# Designing a minibinder for a pentapeptide repeat-containing protein

The target is a pentapeptide repeat-containing protein from Actinomycetes, possibly a single domain of it.

Target sequence: PDRSGADLAGADLRGADLRRADLRGTVLIGADLRRADLRGADLLGADTRGADLGGTDLRDALFLTRTQLDAARGDRVTHLPAWADRPAHWPA

Starting binder sequence: MRSLDDLSPEKRRAFLAYLRREYRRSLEKGYVPDVESFLELAIAVYAEEASDEDREEIRRAVLQ

The predicted pose of the binder on its target:
Amino acid sequence: PDRSGADLAGADLRGADLRRADLRGTVLIGADLRRADLRGADLLGADTRGADLGGTDLRDALFLTRTQLDAARGDRVTHLPAWADRPAHWPA
Amino acid sequence: MRSLDDLSPEKRRAFLAYLRREYRRSLEKGYVPDVESFLELAIAVYAEEASDEDREEIRRAVLQ
Repeated sequence: PDRSGADLAGADLRGADLRRADLRGTVLIGADLRRADLRGADLLGADTRGADLGGTDLRDALFLTRTQLDAARGDRVTHLPAWADRPAHWPA
Repeated sequence: MRSLDDLSPEKRRAFLAYLRREYRRSLEKGYVPDVESFLELAIAVYAEEASDEDREEIRRAVLQ
């Protein structure tokens, strides 16, 4: 799905299929992405402050940054690429 | 991260493999026309203080 530049602040995206979605520049502030599938999604410039990534699948997401992860909430079942450190403020 | 030196050797190798997949997908989707454009983008996004040596390491990894 192409959501480039979209304003999805506070959106309910729980369980959404966003595989390979174009989310470049998307405003995801406060969005609920719990258990969403973001494999292959392009997150370049996406604003994830306060987003809930609990159980979200971020494997192979494009341009996933440490800053985006630090700005969001996640949990122990959030799936991250192998190189990414899990932010310390996420629950164990 | 500011440069590749911020990563442990294991995470560095995983990151370079990740960038290779990212490059291939970026080409497929038309986000970048070539490797040099991809390198400029990747450095700006991930490693803004990358040295010339880091840039060459990334180029080599994504083209192999």

Every structure and binding outcome here is computed, and none has been measured.

## The two helices and the loop between them

Round 1. What consequence does F38M have for binding to the target?

Prediction: Binding becomes weaker, and the starting design remains the baseline, the design on which each swap is made and judged. The binder's F38, in helix 2, only grazes the target's F63. With methionine, the binder cannot be placed reliably on the target. So faint a contact hardly explains the loss, though the rigid ring may support the binder's own fold better than a flexible chain does.

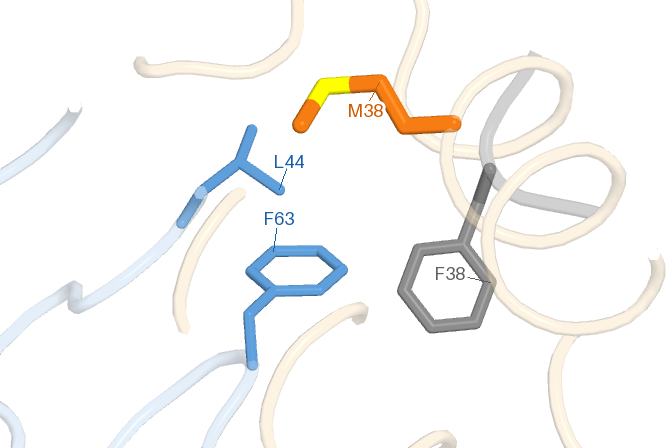
F38M, laid onto the earlier design's pose, is shown with target L44 and F63, with the old side chain gray, the new one orange and the target's residues blue. These views use one predicted model apiece and draw its polar contacts as dashes; a bond that most other predictions lack is treated as absent in the text.

Round 2. Should P33Q be considered a gain-of-binding variant?

Prediction: No, binding is about the same, and the swap is not kept. Position 33 lies in the loop between the binder's helices, where neither proline nor glutamine makes lasting contact with the target. The loop apparently manages without proline's stiffness.

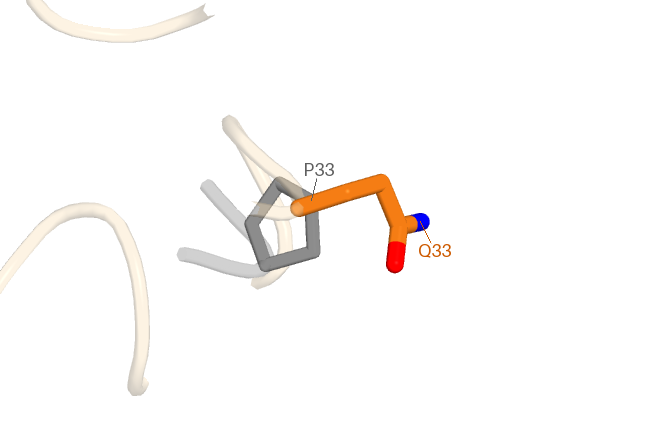
P33Q is shown with no target residue near enough to draw.

Round 3. How do E22L, L41F and Y46A together look for binding?

Prediction: Poor; binding deteriorates and the baseline stays. All three binder positions rest against the target's F63. E22, in helix 1, also touches target L62 and hydrogen-bonds to the F63 backbone. In helix 2, Y46 reaches target W83 and hydrogen-bonds to the backbone of F63 and L64.

The variant has no dependable binding pose. Removing the tyrosine ring may leave a hollow, or the new leucine and phenylalanine may fit badly, but the effects cannot be separated.

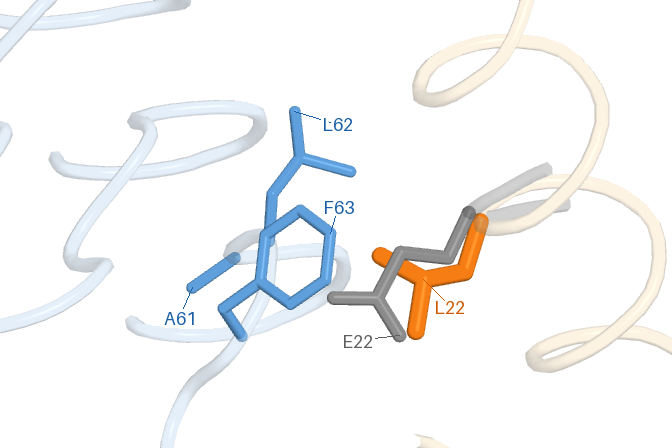
E22L is shown with target A61, L62 and F63.

Round 4. Is the combination of E22A, P33Q and Y46F harmful or helpful?

Prediction: Helpful, apparently. Binding improves, and all three swaps enter the baseline. The binder's A22 gives up glutamate's hydrogen bond and only brushes target L62. F46 loses tyrosine's backbone hydrogen bonds but keeps its ring against target F63 and W83, and now also presses on L64 and T65. Q33 stays clear of the target, while the binder's Y18 shifts its packing from target P81 to D60.

Taking a charge and a hydroxyl out of a largely nonpolar patch could make it easier to bury. P33Q was neutral alone, which points toward the other two swaps without singling out either.

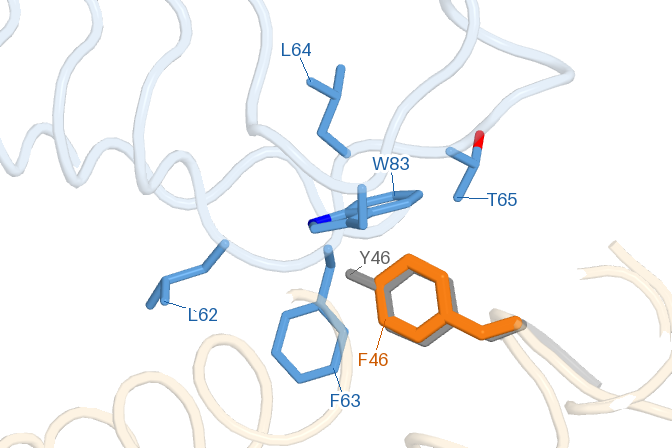
Y46F is shown with target L62, F63, L64, T65 and W83.

Round 5. Does the V45Q variant show enhanced affinity over the baseline?

Prediction: No, diminished, so valine stays. The binder's V45, in helix 2, lies against the ring of target F63, and the glutamine variant yields no trustworthy pose. An amide is costly to bury without hydrogen-bond partners, so this spot probably suits a compact nonpolar side chain better.

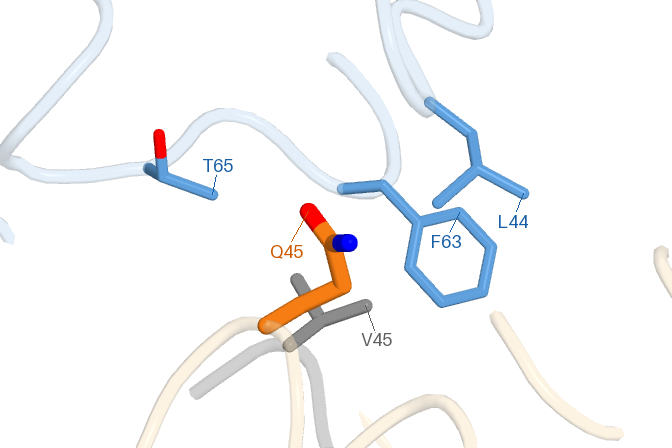
V45Q is shown with target L44, F63 and T65.

## Along helix 1

Round 6. What does K11Q do to binding?

Prediction: Essentially nothing; binding is unchanged and lysine is retained. The binder's K11 leans on target W83 and forms a salt bridge with D85. Glutamine keeps the packing and hydrogen-bonds to both D85 and the W83 backbone. A long, neutral hydrogen-bond donor seems able to stand in for the positive charge.

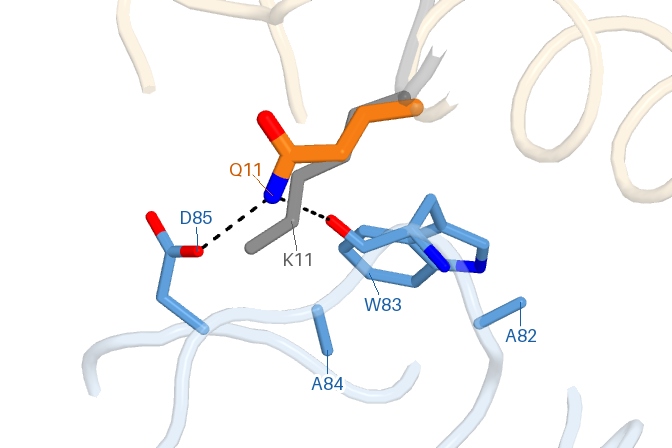
K11Q is shown with target A82, W83, A84 and D85.

Round 7. Does R21K count as a gain-of-binding variant?

Prediction: No, it is neutral, and the baseline keeps arginine. The binder's R21 forms a salt bridge with target D60, and lysine forms one too. Either long, positively charged side chain apparently satisfies this aspartate.

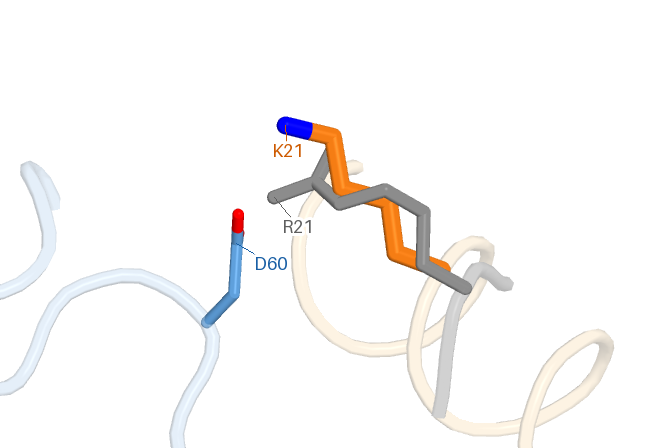
R21K is shown with target D60.

Round 8. How does S26P look for binding?

Prediction: Very poor; binding deteriorates sharply and the swap is dropped. The binder's S26 makes only glancing contact with target F63, and with proline no reliable complex emerges. The likely cause is the backbone. Proline lacks the amide hydrogen needed for helical hydrogen bonding, and could distort helix 1 close to residues that face the target.

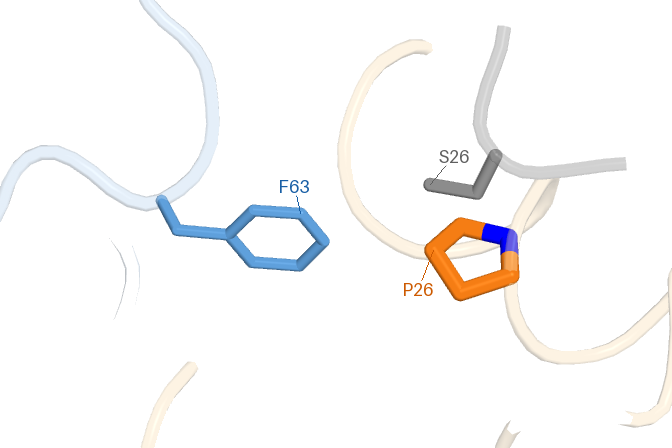
S26P is shown with target F63.

Round 9. Is Y18T harmful or helpful?

Prediction: Very helpful, apparently. Binding improves greatly, and T18 joins the baseline. The binder's Y18 packs against target D60, A61 and W83 and hydrogen-bonds to the backbone of A61 and F63. The much smaller threonine just skims A61, L62 and W83. Meanwhile the binder's A22 settles onto target L62 and F63, and its Y31 loses contact with target D42.

Why would giving up contacts help? One reading is that the bulky ring props helix 1 away from the target, and trimming it lets the helix seat better. A residue can make many contacts and still be a poor fit.

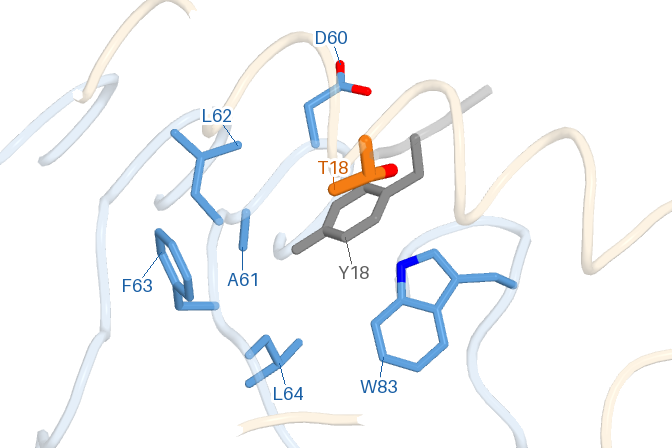
Y18T is shown with target D60, A61, L62, F63, L64 and W83.

Round 10. Do K11R, A22R and E28S together enhance affinity over the baseline?

Prediction: No, it is greatly diminished, and none is kept. In the baseline, the binder's K11 pairs with target D85 and rests on W83, A22 fits against target L62 and F63, and E28 lightly touches target R20. The variant cannot be positioned with any certainty. A22R is a natural suspect, since it puts a long, charged side chain where a methyl group meets a nonpolar surface, but it is not tested alone.

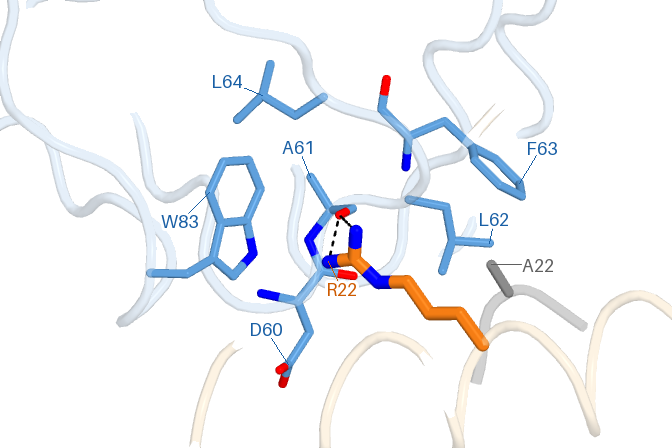
A22R is shown with target D60, A61, L62, F63, L64 and W83.

## The F63 and W83 patch and its surroundings

Round 11. What consequence do R21L, Y31N and F46I have for binding?

Prediction: Binding becomes much weaker, and the baseline stands. The binder's L21 touches target L62 but cannot form the salt bridge to D60. In the binder's loop, Y31 packs on target R24 and hydrogen-bonds to target D22, whereas N31 only hydrogen-bonds to R24. I46 keeps target F63 but loses L64, T65 and W83. Each swap gives something up, so the loss may well be shared.

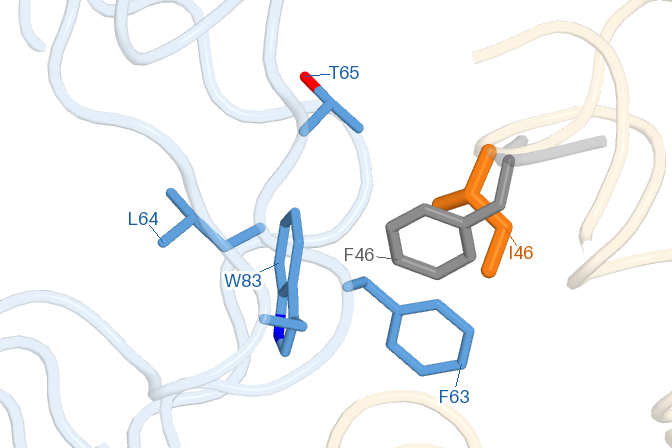
F46I is shown with target F63, L64, T65 and W83.

Round 12. Should L7F, S26M and F46L together be considered a gain-of-binding variant?

Prediction: No, the variant loses a great deal of binding and is discarded. The binder's F7, in the loop before helix 1, packs on target W83, which leucine scarcely reaches. M26 trades serine's hydrogen bond to target R24 for packing on F63, and the binder's V45 picks up target L44. L46, however, touches only F63.

The added nonpolar contacts evidently do not make up for what is lost. The reduced reach at position 46 echoes the previous round, though again other swaps accompany it.

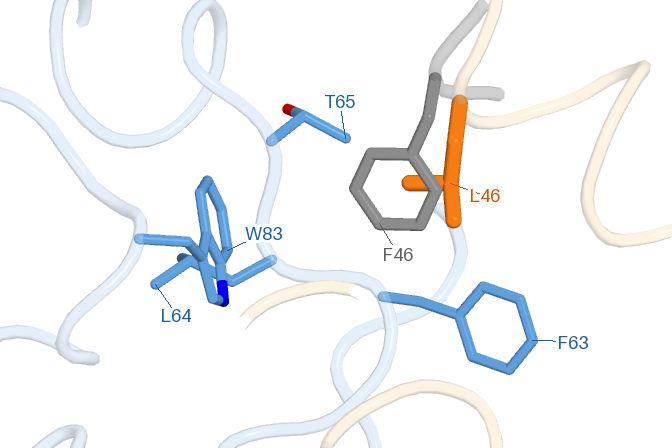
F46L is shown with target F63, L64, T65 and W83.

Round 13. How does S37A look for binding?

Prediction: Unremarkable, with binding about unchanged, so serine stays. Position 37 is in the binder's helix 2, and neither residue holds a contact with the target. Alanine generally favors helices, but that brings no evident benefit here.

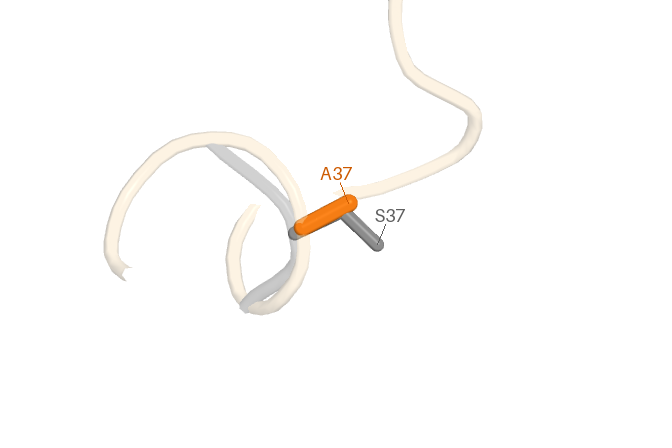
S37A is shown with no target residue in close range.

Round 14. Is A47L harmful or helpful?

Prediction: Helpful, apparently, and L47 is carried into the baseline. The position sits in the binder's loop just after helix 2, and neither alanine nor leucine steadily touches the target. The contacts therefore do not explain the gain. Leucine might firm up the binder's own packing next to F46, but that is conjecture.

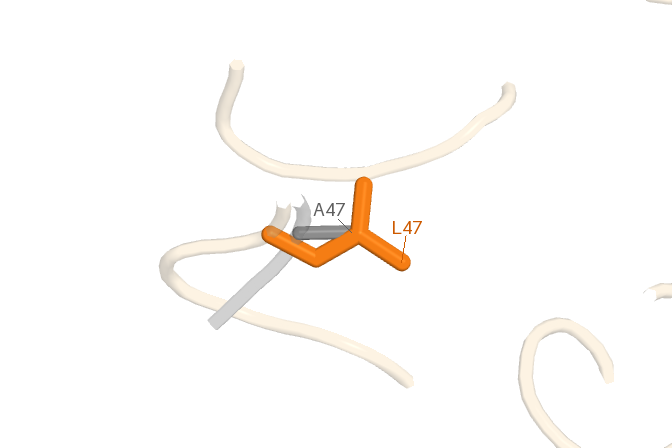
A47L is shown without target residues, since none lies close enough.

Round 15. Does the variant with A22V, R25K and F46W show enhanced affinity?

Prediction: No, it is far lower, and the baseline holds. The binder's V22 keeps target F63 but loses L62. R25 packs on target L62 and R20, despite sharing the latter's charge, and hydrogen-bonds to the G40 backbone; K25 retains only L62. W46 touches target F63 and T65 and hydrogen-bonds to the L64 backbone, but no longer meets W83.

Changes spread further. Binder K11 gains a hydrogen bond to the target's A82 backbone, T18 packs on W83, and Y31 switches its hydrogen bond from target D22 to R24. Binder F38 leaves target F63, and L41 leaves L44. This suggests that larger side chains at 22 and 46 shift the binder, although R25K could also contribute.

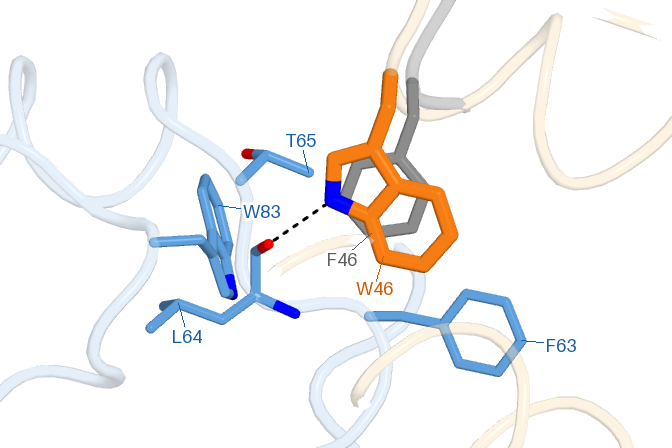
F46W is shown with target F63, L64, T65 and W83.

Round 16. What consequence does F46Y have for binding?

Prediction: None to speak of, and phenylalanine stays. The binder's Y46 covers the same target residues, F63, L64, T65 and W83, and adds hydrogen bonds to the backbone of F63 and L64. Those bonds may simply repay the cost of removing water from the hydroxyl. This also hints that E22A mattered more than Y46F in round 4, though the binder has changed since then.

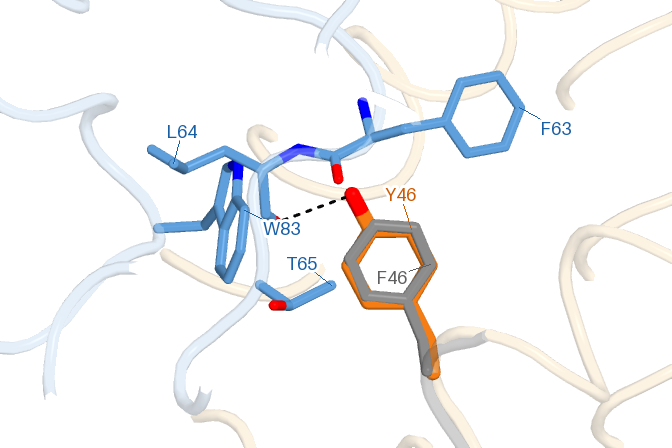
F46Y is shown with target F63, L64, T65 and W83.

Round 17. Should F46V be considered a gain-of-binding variant?

Prediction: No, it loses binding, and F46 is retained. The binder's V46 hardly reaches target F63 and misses L64, T65 and W83. Binder L41 and V45 also come away from F63, although V45 gains target L44. Because this swap is made alone, it gives direct support to the idea that being nonpolar is not enough here. The ring appears to span the patch and keep helix 2 seated.

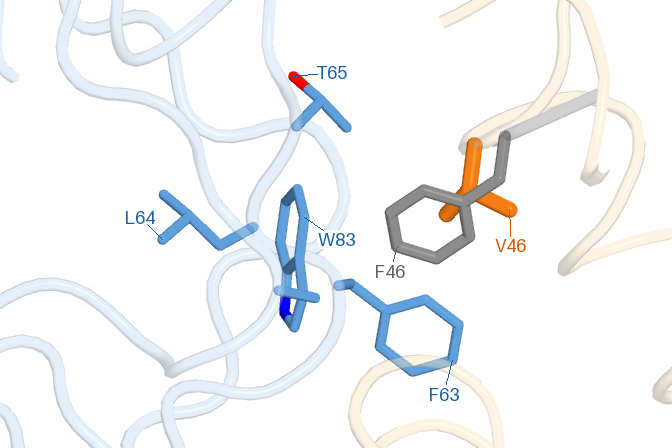
F46V is shown with target F63, L64, T65 and W83.

## What this target wants from a binder

The best design is the baseline set in round 14, carrying Y18T, E22A, P33Q, Y46F and A47L. It is predicted to bind far better than the start, with a confidently modelled interface.

Final binder sequence: MRSLDDLSPEKRRAFLATLRRAYRRSLEKGYVQDVESFLELAIAVFLEEASDEDREEIRRAVLQ

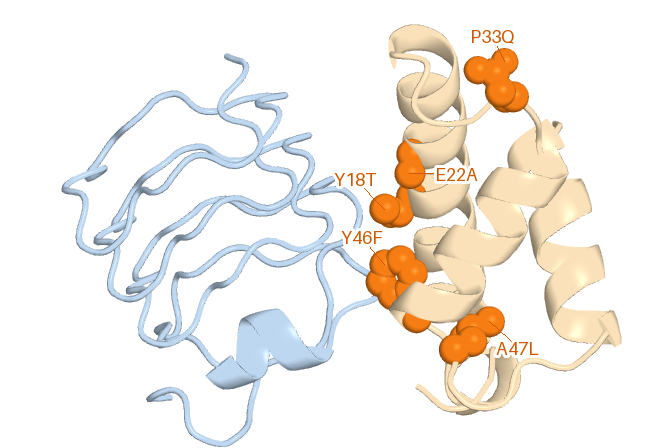
The whole final complex is shown with the target pale blue, the binder pale orange and the side chains that differ from the start as orange spheres.

The predictions favor nonpolar cover for two aromatic target residues. F63 is surrounded by the binder's A22, F38, L41, V45 and F46, and W83 by M1, K11, A14, F15 and F46. Position 46 links the two and does best with phenylalanine or tyrosine. Valine there weakens predicted binding, while alanine, isoleucine, leucine and tryptophan appear only in combinations that fare worse.

On helix 1, the predictions favor small side chains: threonine at 18, the largest gain from a single swap, and probably alanine at 22. Around the nonpolar center they favor polar partners, with arginine or lysine at 21 for target D60, and lysine or glutamine at 11 for target D85. The binder's R25 and Y31 contact the target's G40 backbone and D22, respectively, though neither is tested alone. Away from the interface, leucine is favored at 47, while the swaps tried at 33 and 37 make little difference.

The predictions argue against proline at 26, methionine at 38 and glutamine at 45, and more tentatively against bulk or charge at 22. They reward a close fit around the target's F63 and W83 more than added hydrogen bonds.